The starting design is a 68-residue minibinder directed at an L,D-transpeptidase from Thermoleophilia. It lays a short strand between two target strands, with a helix on either side of it in the sequence.

Starting design: MTKEEKLVNLLLKLAKRNNKPLIVNLHGHSDGFISALKKLTPEEYKKKFNRTDEDMEIVKEAYKVLEE

Target, possibly a single domain of the enzyme: MRPSRPITGGPTVLPVVGRATTKDGVHWLRVMLPGRPNGRSGWIKQRGTELTTTSWRLVVETARRRVLVYRDGRLVRTFTAIVGKPSTPTPEGRFFVEESVRMRPGSAGAPFALALSARSDVLQTFRGGPGQIALHGLANIGGTLGTAVSHGCVRLANRSIAWLSRRIVPGVPVTIRRKGRAAAARH

In silico complex, binder last:
């Protein structure tokens, strides 16, 4: 895995989902990996890495066309979103933010994008790229919030993506699912 | 237990207390827990990472371990 991101040059940051120590005393981290197949993980040596935490989690609810923002386990924001249409759906699974990108003003999806570890299940390539899923703005692309009309990306009001871009860093976990958790505390 | 092992265990304790996801910066890029302790005083760390007084009990233990 490359130590820096290809778009921004910022650090590669991965969620840690497990730890192990081998018989020779070497410490290992199980990390989420970007790209296909979606949801894969791998083992890297802990030596030479920098561990930390994040306060943030994101949940995309595709059936409800919204993004839930959690800080320290508490819901702090809900944003209405455009999600993928049924033929090119926003993929469901456990993902993370790969990069936070300030976009050029003329770009489709400006002013900001959070590029995710998720790739389209349907579009192996899209507009010359690898089918990477992102949360991004509406500038120069538009659409009606609350609809399912994209090719998989999650579009937000420009104020909403700007609010996220100031707070959400690489490595932040992103869960994409049809709808919210049922009243699990009752089970 | 090595110094690094002790520090990682204290980070895990902080993460569990606050239900915070654990993340890792790959080699050559750093703003991790141990690097932050080396760069900041406890007071600077508390302010930068918006830690509670309860969190700072664990963070202060981490500073002691770093000085071992």
């Amino acid at each position: 895995m490359r130590p820096s991101r290809p778009i921004t040059g910022g650090p590669t940051v991965l969620p840690v989902v497990g730890r192990a120590t081998t018989k020779d005393g070497v410490h290992w981290l199980r990390v989420m990996l970007p790209g296909r197949p979606n949801g894969r993980s791998g083992w890297i040596k802990q030596r030479g890495t920098e561990l930390t935490t994040t306060s943030w989690r994101l949940v995309v609810e595709t059936a409800r066309r919204r993004v839930l923002v959690y800080r320290d386990g508490r819901l702090v924001r809900t944003f209405t979103a455009i999600v993928g249409k049924p033929s090119t759906p926003t993929p469901e699974g456990r993902f993370f933010v790969e990069e936070s990108v300030r976009m050029r003003p003329g770009s489709a999806g400006a002013p900001f994008a959070l590029a995710l570890s998720a790739r389209s299940d349907v579009l192996q390539t899209f507009r010359g790229g690898p089918g990477q899923i992102a949360l991004h703005g509406l500038a120069n692309i538009g659409g009606t919030l609350g609809t399912a009309v994209s090719h998989g990306c999650v579009r937000l009001a420009n104020r909403s993506i700007a609010w996220l871009s100031r707070r959400i860093v690489p490595g932040v976990p992103v869960t994409i699912r049809r709808k919210g958790r049922a009243a699990a505390a009752r089970h | 237990m090595t110094k690094e092992e002790k520090l990682v265990n204290l980070l895990l304790k902080l993460a569990k207390r606050n239900n915070k996801p654990l993340i890792v910066n790959l080699h050559g890029h750093s703003d991790g827990f141990i690097s932050a302790l080396k760069k900041l005083t406890p007071e600077e760390y508390k302010k930068k990472f918006n830690r509670t007084d309860e969190d700072m009990e664990i963070v202060k233990e981490a500073y002691k371990v770093l000085e071992e």

Target residues are labelled as such throughout, and all others belong to the binder. The segment from Pro21 to Leu26 forms backbone hydrogen bonds on alternating sides. Pro21, Ile23 and Asn25 pair with target Thr54, Thr52 and Glu50, while Leu22, Val24 and Leu26 pair with target Val16, Leu14 and Thr12. The first helix rests against target Arg19, His27 and Leu51, and the second hydrogen-bonds to target Glu50 and Leu51.

All structures and binding outcomes here are predictions from a computed interface, not measurements.

## Mutant 1: A15L and G28T

Ala15, in the first helix, grazes target Thr53, and loop residue Gly28 grazes target Gly48. With both swapped, predicted affinity is far lower, and no reliable bound arrangement emerges. Leucine may need too much room, or threonine may restrict a turn that glycine permits, but the two effects cannot be separated.

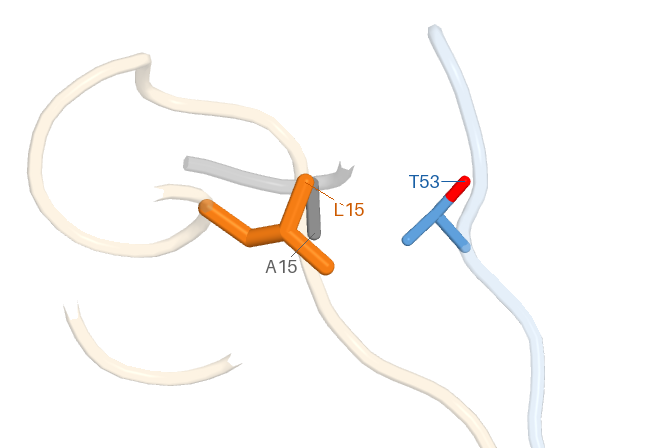
A15L beside target Thr53, with the old side chain in gray, the new one in orange and the target in blue. Each close-up shows one of several predicted models, with close polar atoms joined by dashes; the text goes by what most predictions agree on, which may be fewer bonds.

## Mutant 2: L11I, N25V and H29F

Leu11, in the first helix, contacts target Leu51. Strand residue Asn25 lies against target Val13 while pairing with target Glu50, and loop residue His29 touches target Pro11. This mutant ranks lower than the starting design, which remains the parent sequence.

Ile11 additionally reaches target Thr52 and Thr53, Phe29 adds target Pro3 and Ser4, and Val25 keeps the old contacts. However, Glu5 loses target His27 and Val8 loses target Leu51, so a shifted first helix may offset the added packing.

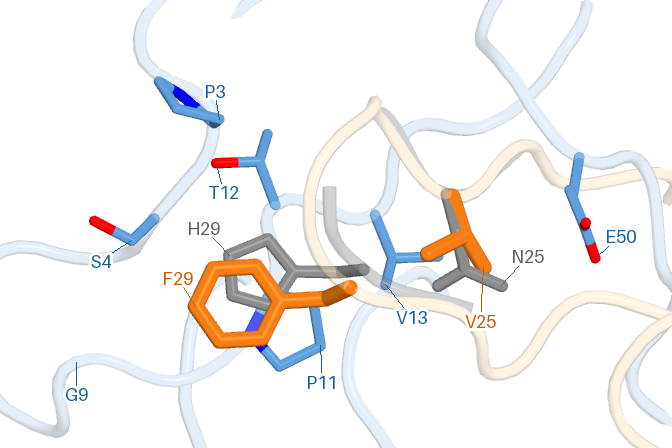
N25V and H29F with target Pro3, Ser4, Pro11, Val13 and Glu50.

## Mutant 3: V8K and N25Q

Val8 sits on the helix face that meets target Leu51, and Asn25 contacts target Val13 and Glu50. By the model, the double mutant is much less likely to bind. It cannot be placed with confidence, so its contacts are unknown. A charged lysine against a nonpolar leucine is a plausible cost, although the longer side chain at position 25 could also contribute.

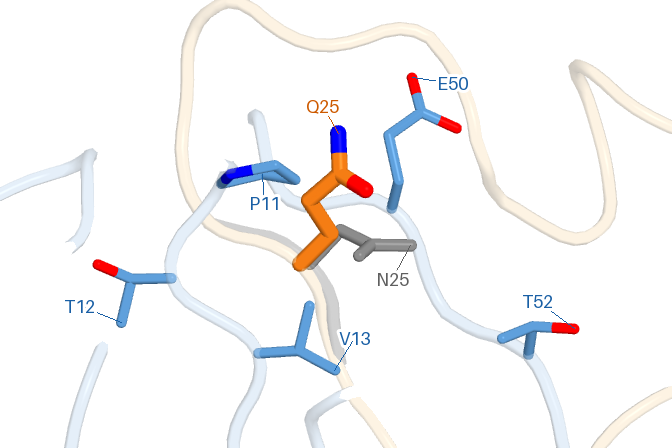
N25Q among target Pro11, Thr12, Val13, Glu50 and Thr52.

## Mutant 4: E4N and V24W

Glu4, early in the first helix, only brushes target Gln46, whereas strand residue Val24 nestles among target Leu14, Val16, Leu29, Thr49 and Leu51. The modelled interface deteriorates severely, leaving no dependable placement of the binder. Tryptophan is probably too large for this mostly aliphatic pocket, though E4N is not tested separately.

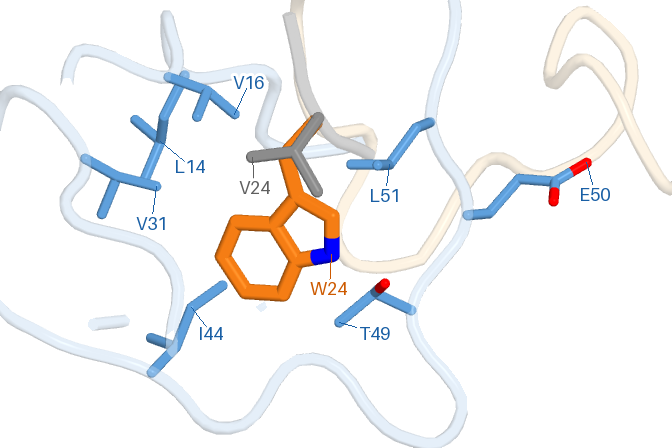
V24W with target Leu14, Val16, Val31, Ile44, Thr49 and Leu51.

## Mutant 5: S30K

Ser30 lies in the loop after the strand, at the fringe of target Glu50. The swap is predicted to boost binding, and S30K enters the parent sequence. Lys30 itself still makes only marginal contact, but Asn25 gains a further hydrogen bond to the backbone of target Glu50. A subtle loop adjustment or longer-range attraction to the carboxylate may help, but no salt bridge appears.

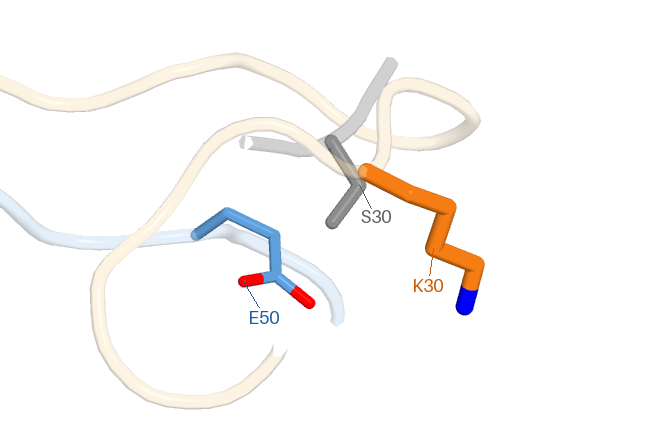
S30K near target Glu50.

## Mutant 6: P21Y and L22F

Pro21 leads into the strand against target Thr54, Arg57 and Pro173, and Leu22 contacts target Val16 and Leu51. The mutant ranks far below the parent sequence.

Both aromatic residues retain these contacts, and Tyr21 adds packing against target Trp56 and a hydrogen bond to target Arg57. Asn25 loses its extra hydrogen bond, which hardly explains so large a drop. Loss of proline's rigidity or crowding by the rings may matter more.

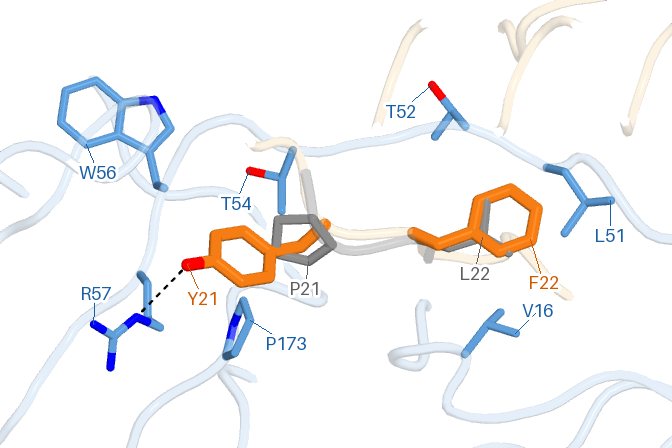
P21Y and L22F with target Val16, Leu51, Thr54, Trp56, Arg57 and Pro173.

## Mutant 7: P21F

Here Pro21, resting on target Thr54, Arg57 and Pro173, is swapped alone. Predicted affinity is lower. Phe21 keeps the same partners and the first helix gains contacts with target Arg19 and Thr53, but Glu5 loses its hydrogen bond to target His27 and Asn25 its extra one to target Glu50. Proline's constrained backbone probably sets up the strand in a way that an aromatic residue cannot.

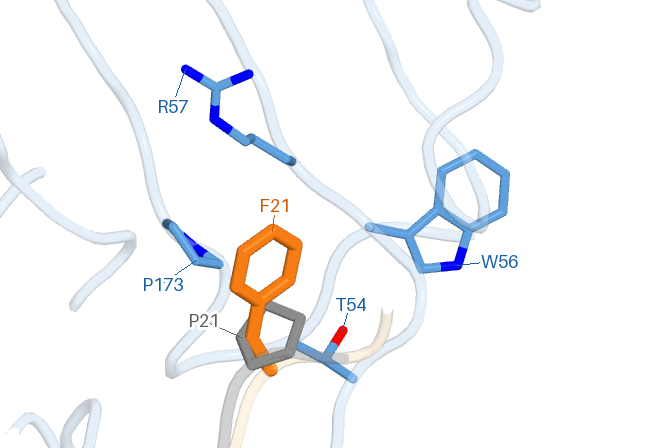
P21F beside target Thr54, Trp56, Arg57 and Pro173.

## Mutant 8: K30R

Loop residue Lys30 is in only glancing contact with target Glu50. With arginine there, the design is less likely to bind, by the model. Arg30 is equally peripheral, and the extra Asn25 hydrogen bond disappears. Since both side chains are positive, charge alone seems insufficient to explain the advantage of lysine.

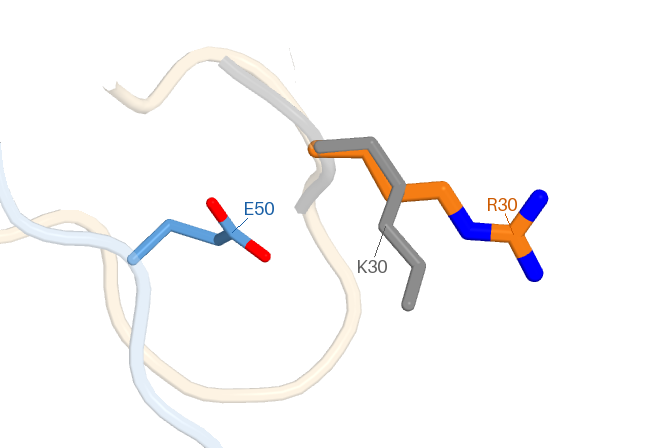
K30R near target Glu50.

## Mutant 9: P21Y, H27K and H29P

Pro21 meets target Thr54, Arg57 and Pro173. In the loop of the current parent sequence, binder His27 touches target Gly48 and hydrogen-bonds to the backbone of target Arg47, while His29 bonds to target Pro3 and Ser4 and touches target Pro11. Together the swaps are predicted to diminish binding.

Tyr21 again adds target Trp56. Lys27 now lies against target Pro3, Ser4 and Pro11, and Pro29 against target Glu50, without the histidines' hydrogen bonds. Either this rearrangement or the removal of Pro21 could be responsible.

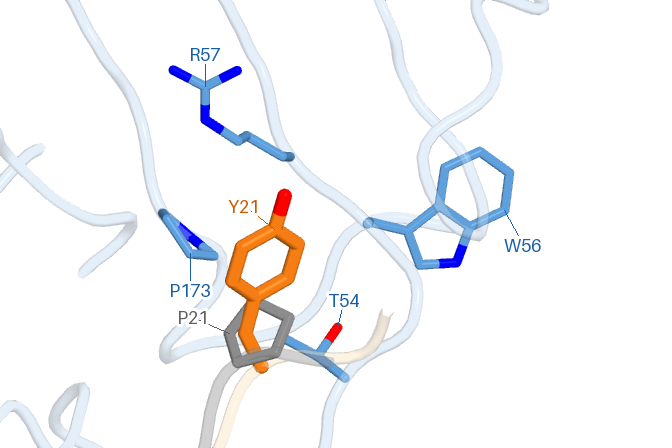
P21Y with target Thr54, Trp56, Arg57 and Pro173.

## Mutant 10: L22M and I34A

Strand residue Leu22 bridges target Val16 and Leu51, and Ile34, in the second helix, scarcely reaches target Glu50. The modelled interface deteriorates. Met22 preserves the backbone pairing but no longer packs against target Val16, while Ala34 stays peripheral. Flexible methionine may fill the site less well than branched leucine, though a cost from I34A cannot be excluded.

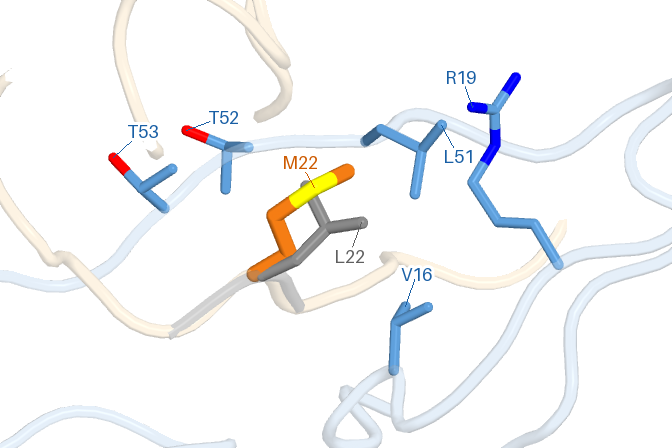
L22M among target Val16, Arg19, Leu51, Thr52 and Thr53.

## Mutant 11: K20D and N25S

Lys20, in the loop before the strand, touches target Thr53, hydrogen-bonds to target Ser55 and forms a salt bridge with target Asp72. Asn25 both packs against and bonds to target Glu50. Predicted affinity is higher, and both swaps join S30K in the parent sequence.

Asp20 lies along target Thr53, Thr54 and Ser55, and Ser25 keeps only the backbone pairing. The contacts do not explain the gain: the salt bridge gives way to neighbouring like charges, and Asp31 also approaches target Glu50. A smaller residue at position 25 might ease strand pairing, but neither swap is isolated.

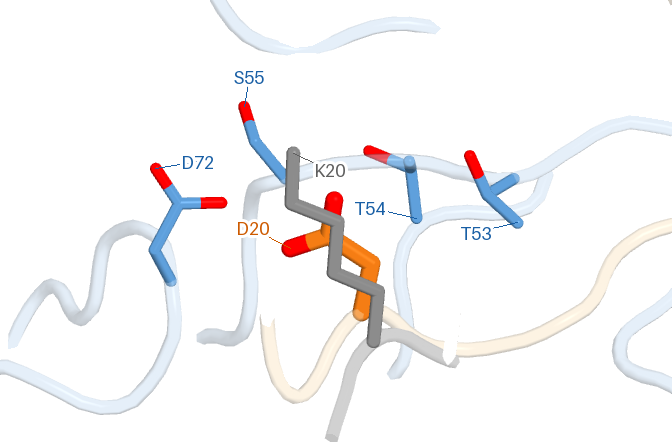
K20D with target Thr53, Thr54, Ser55 and Asp72.

## Mutant 12: N19D and H29P

Loop residue Asn19 skirts target Arg57, Asp72 and Gly73. His29 hydrogen-bonds to target Pro3 and Ser4 and rests on target Pro11. The ranking is essentially unchanged, and neither swap is kept. Asp19 settles against target Gly73, and Pro29 retains only target Pro11. The histidine's hydrogen bonds may be worth little, or other changes may compensate for their loss.

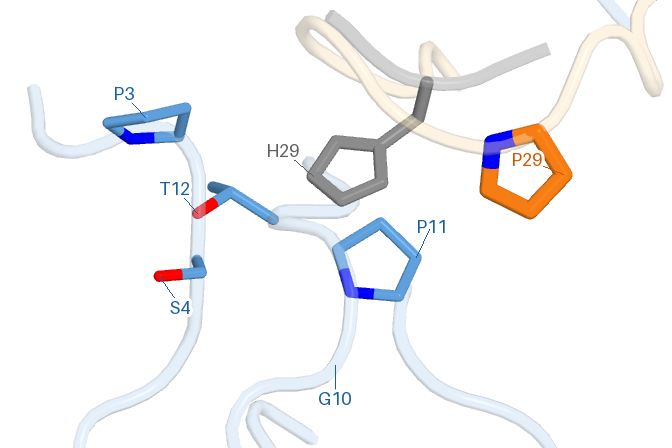
H29P beside target Pro3, Ser4 and Pro11.

## Mutant 13: V24I

Val24 occupies the pocket lined by target Leu14, Val16, Leu29, Thr49 and Leu51, and isoleucine is one methylene larger. The mutant is far less likely to bind, by the model, and yields no trustworthy complex. Because both residues are nonpolar and beta-branched, size is the likely problem. Even slight overfilling could lift the strand away from its backbone partners.

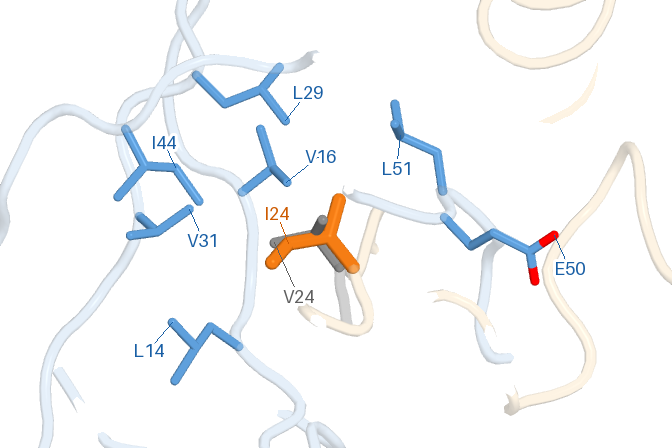
V24I among target Leu14, Val16, Leu29, Val31, Ile44 and Leu51.

## Mutant 14: I23Y

Strand residue Ile23 pairs with target Thr52 and also contacts target Val13, Thr53, Thr54 and Gly171. Predicted affinity falls sharply. Tyr23 retains all these partners, while Asp20 loses target Ser55 and Asp31 moves away from target Glu50, so the contacts offer little explanation. A long, polar-tipped ring may fit this surface less well than a compact aliphatic group.

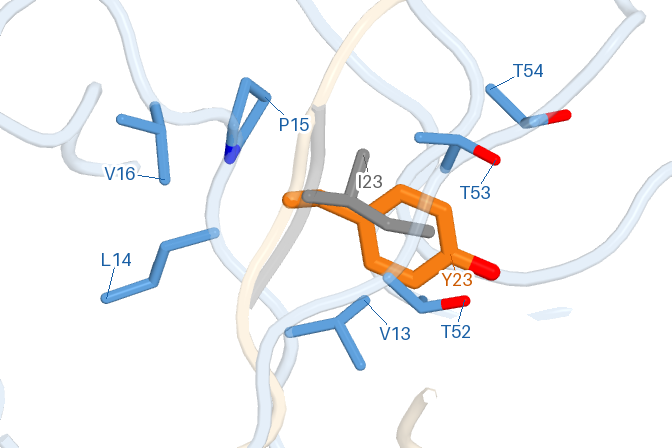
I23Y with target Val13, Pro15, Thr52, Thr53 and Thr54.

## Mutant 15: V24Y

This swap places tyrosine where Val24 meets target Leu14, Val16, Leu29, Thr49 and Leu51. The mutant ranks far lower, with no credible binding mode. The ring probably overfills the pocket and brings a hydroxyl into nonpolar surroundings. A tight size limit would account for tryptophan, isoleucine and tyrosine alike.

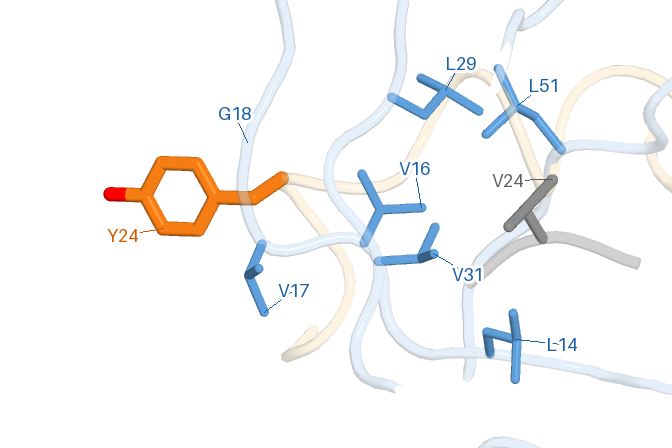
V24Y overlaid on the pose of the parent sequence, with target Leu14, Val16, Leu29, Val31 and Leu51.

## Mutant 16: V8I, L12F and H27G

In the first helix, Val8 contacts target Leu51 and Leu12 contacts target Arg19. Binder His27, in the loop, now only brushes target Pro3 and Gly48. The modelled interface improves, and all three swaps are retained.

Ile8 and Phe12 keep the same partners, and Gly27 makes little contact. New hydrogen bonds join Asn9 to target Arg19 and binder Arg51 to target Thr53, while Leu11 and Asp20 lose some packing. Isoleucine may cover the leucine more fully, phenylalanine offers arginine an aromatic face, and glycine may relax the loop, but their separate contributions are unknown.

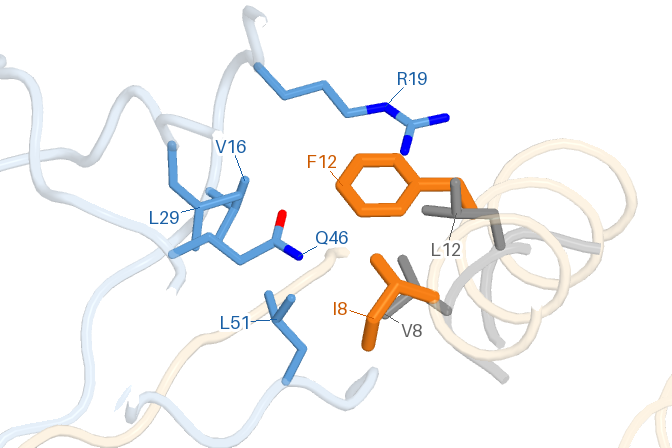
V8I and L12F with target Val16, Arg19, Leu29, Gln46 and Leu51.

## Final design and target preferences

The best design overall is mutant 16, which carries V8I, L12F, K20D, N25S, H27G and S30K. It ranks far above the starting design, and its interface is predicted with confidence.

Final sequence: MTKEEKLINLLFKLAKRNNDPLIVSLGGHKDGFISALKKLTPEEYKKKFNRTDEDMEIVKEAYKVLEE

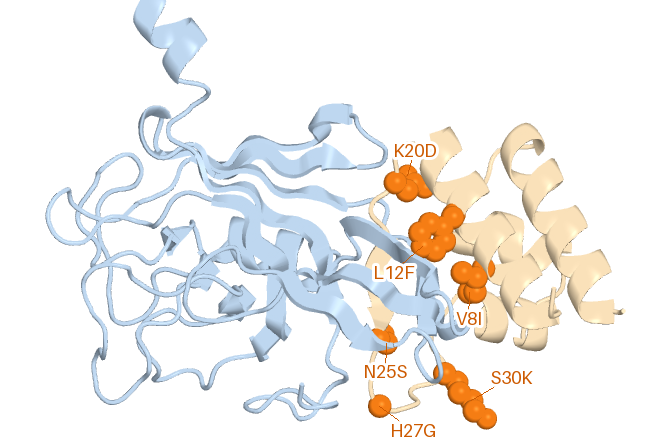
The final complex, with the target in pale blue, the binder in pale orange and side chains that differ from the start as orange spheres.

The predictions favor a binder whose residues 21 to 26 pair with the target backbone on both sides and present compact side chains. Valine suits the pocket at position 24, where every larger residue tried is predicted to diminish binding severely. Isoleucine at 23 and proline at 21 are preferred to aromatic residues. Leucine at 22 and serine at 25 also appear favorable, although that evidence comes from combined swaps.

Added bulk seems better accommodated on the first helix, with a nonpolar residue at position 8 facing target Leu51 and phenylalanine at 12 facing target Arg19. The loops accept Asp20 and Gly27 alongside other swaps, and lysine outranks serine and arginine at 30. The predictions argue against enlarging the side chains of the central strand and, less directly, against placing a charge beside target Leu51. They also caution against counting added contacts as gains when the swap may disturb the seating of the strand or helix.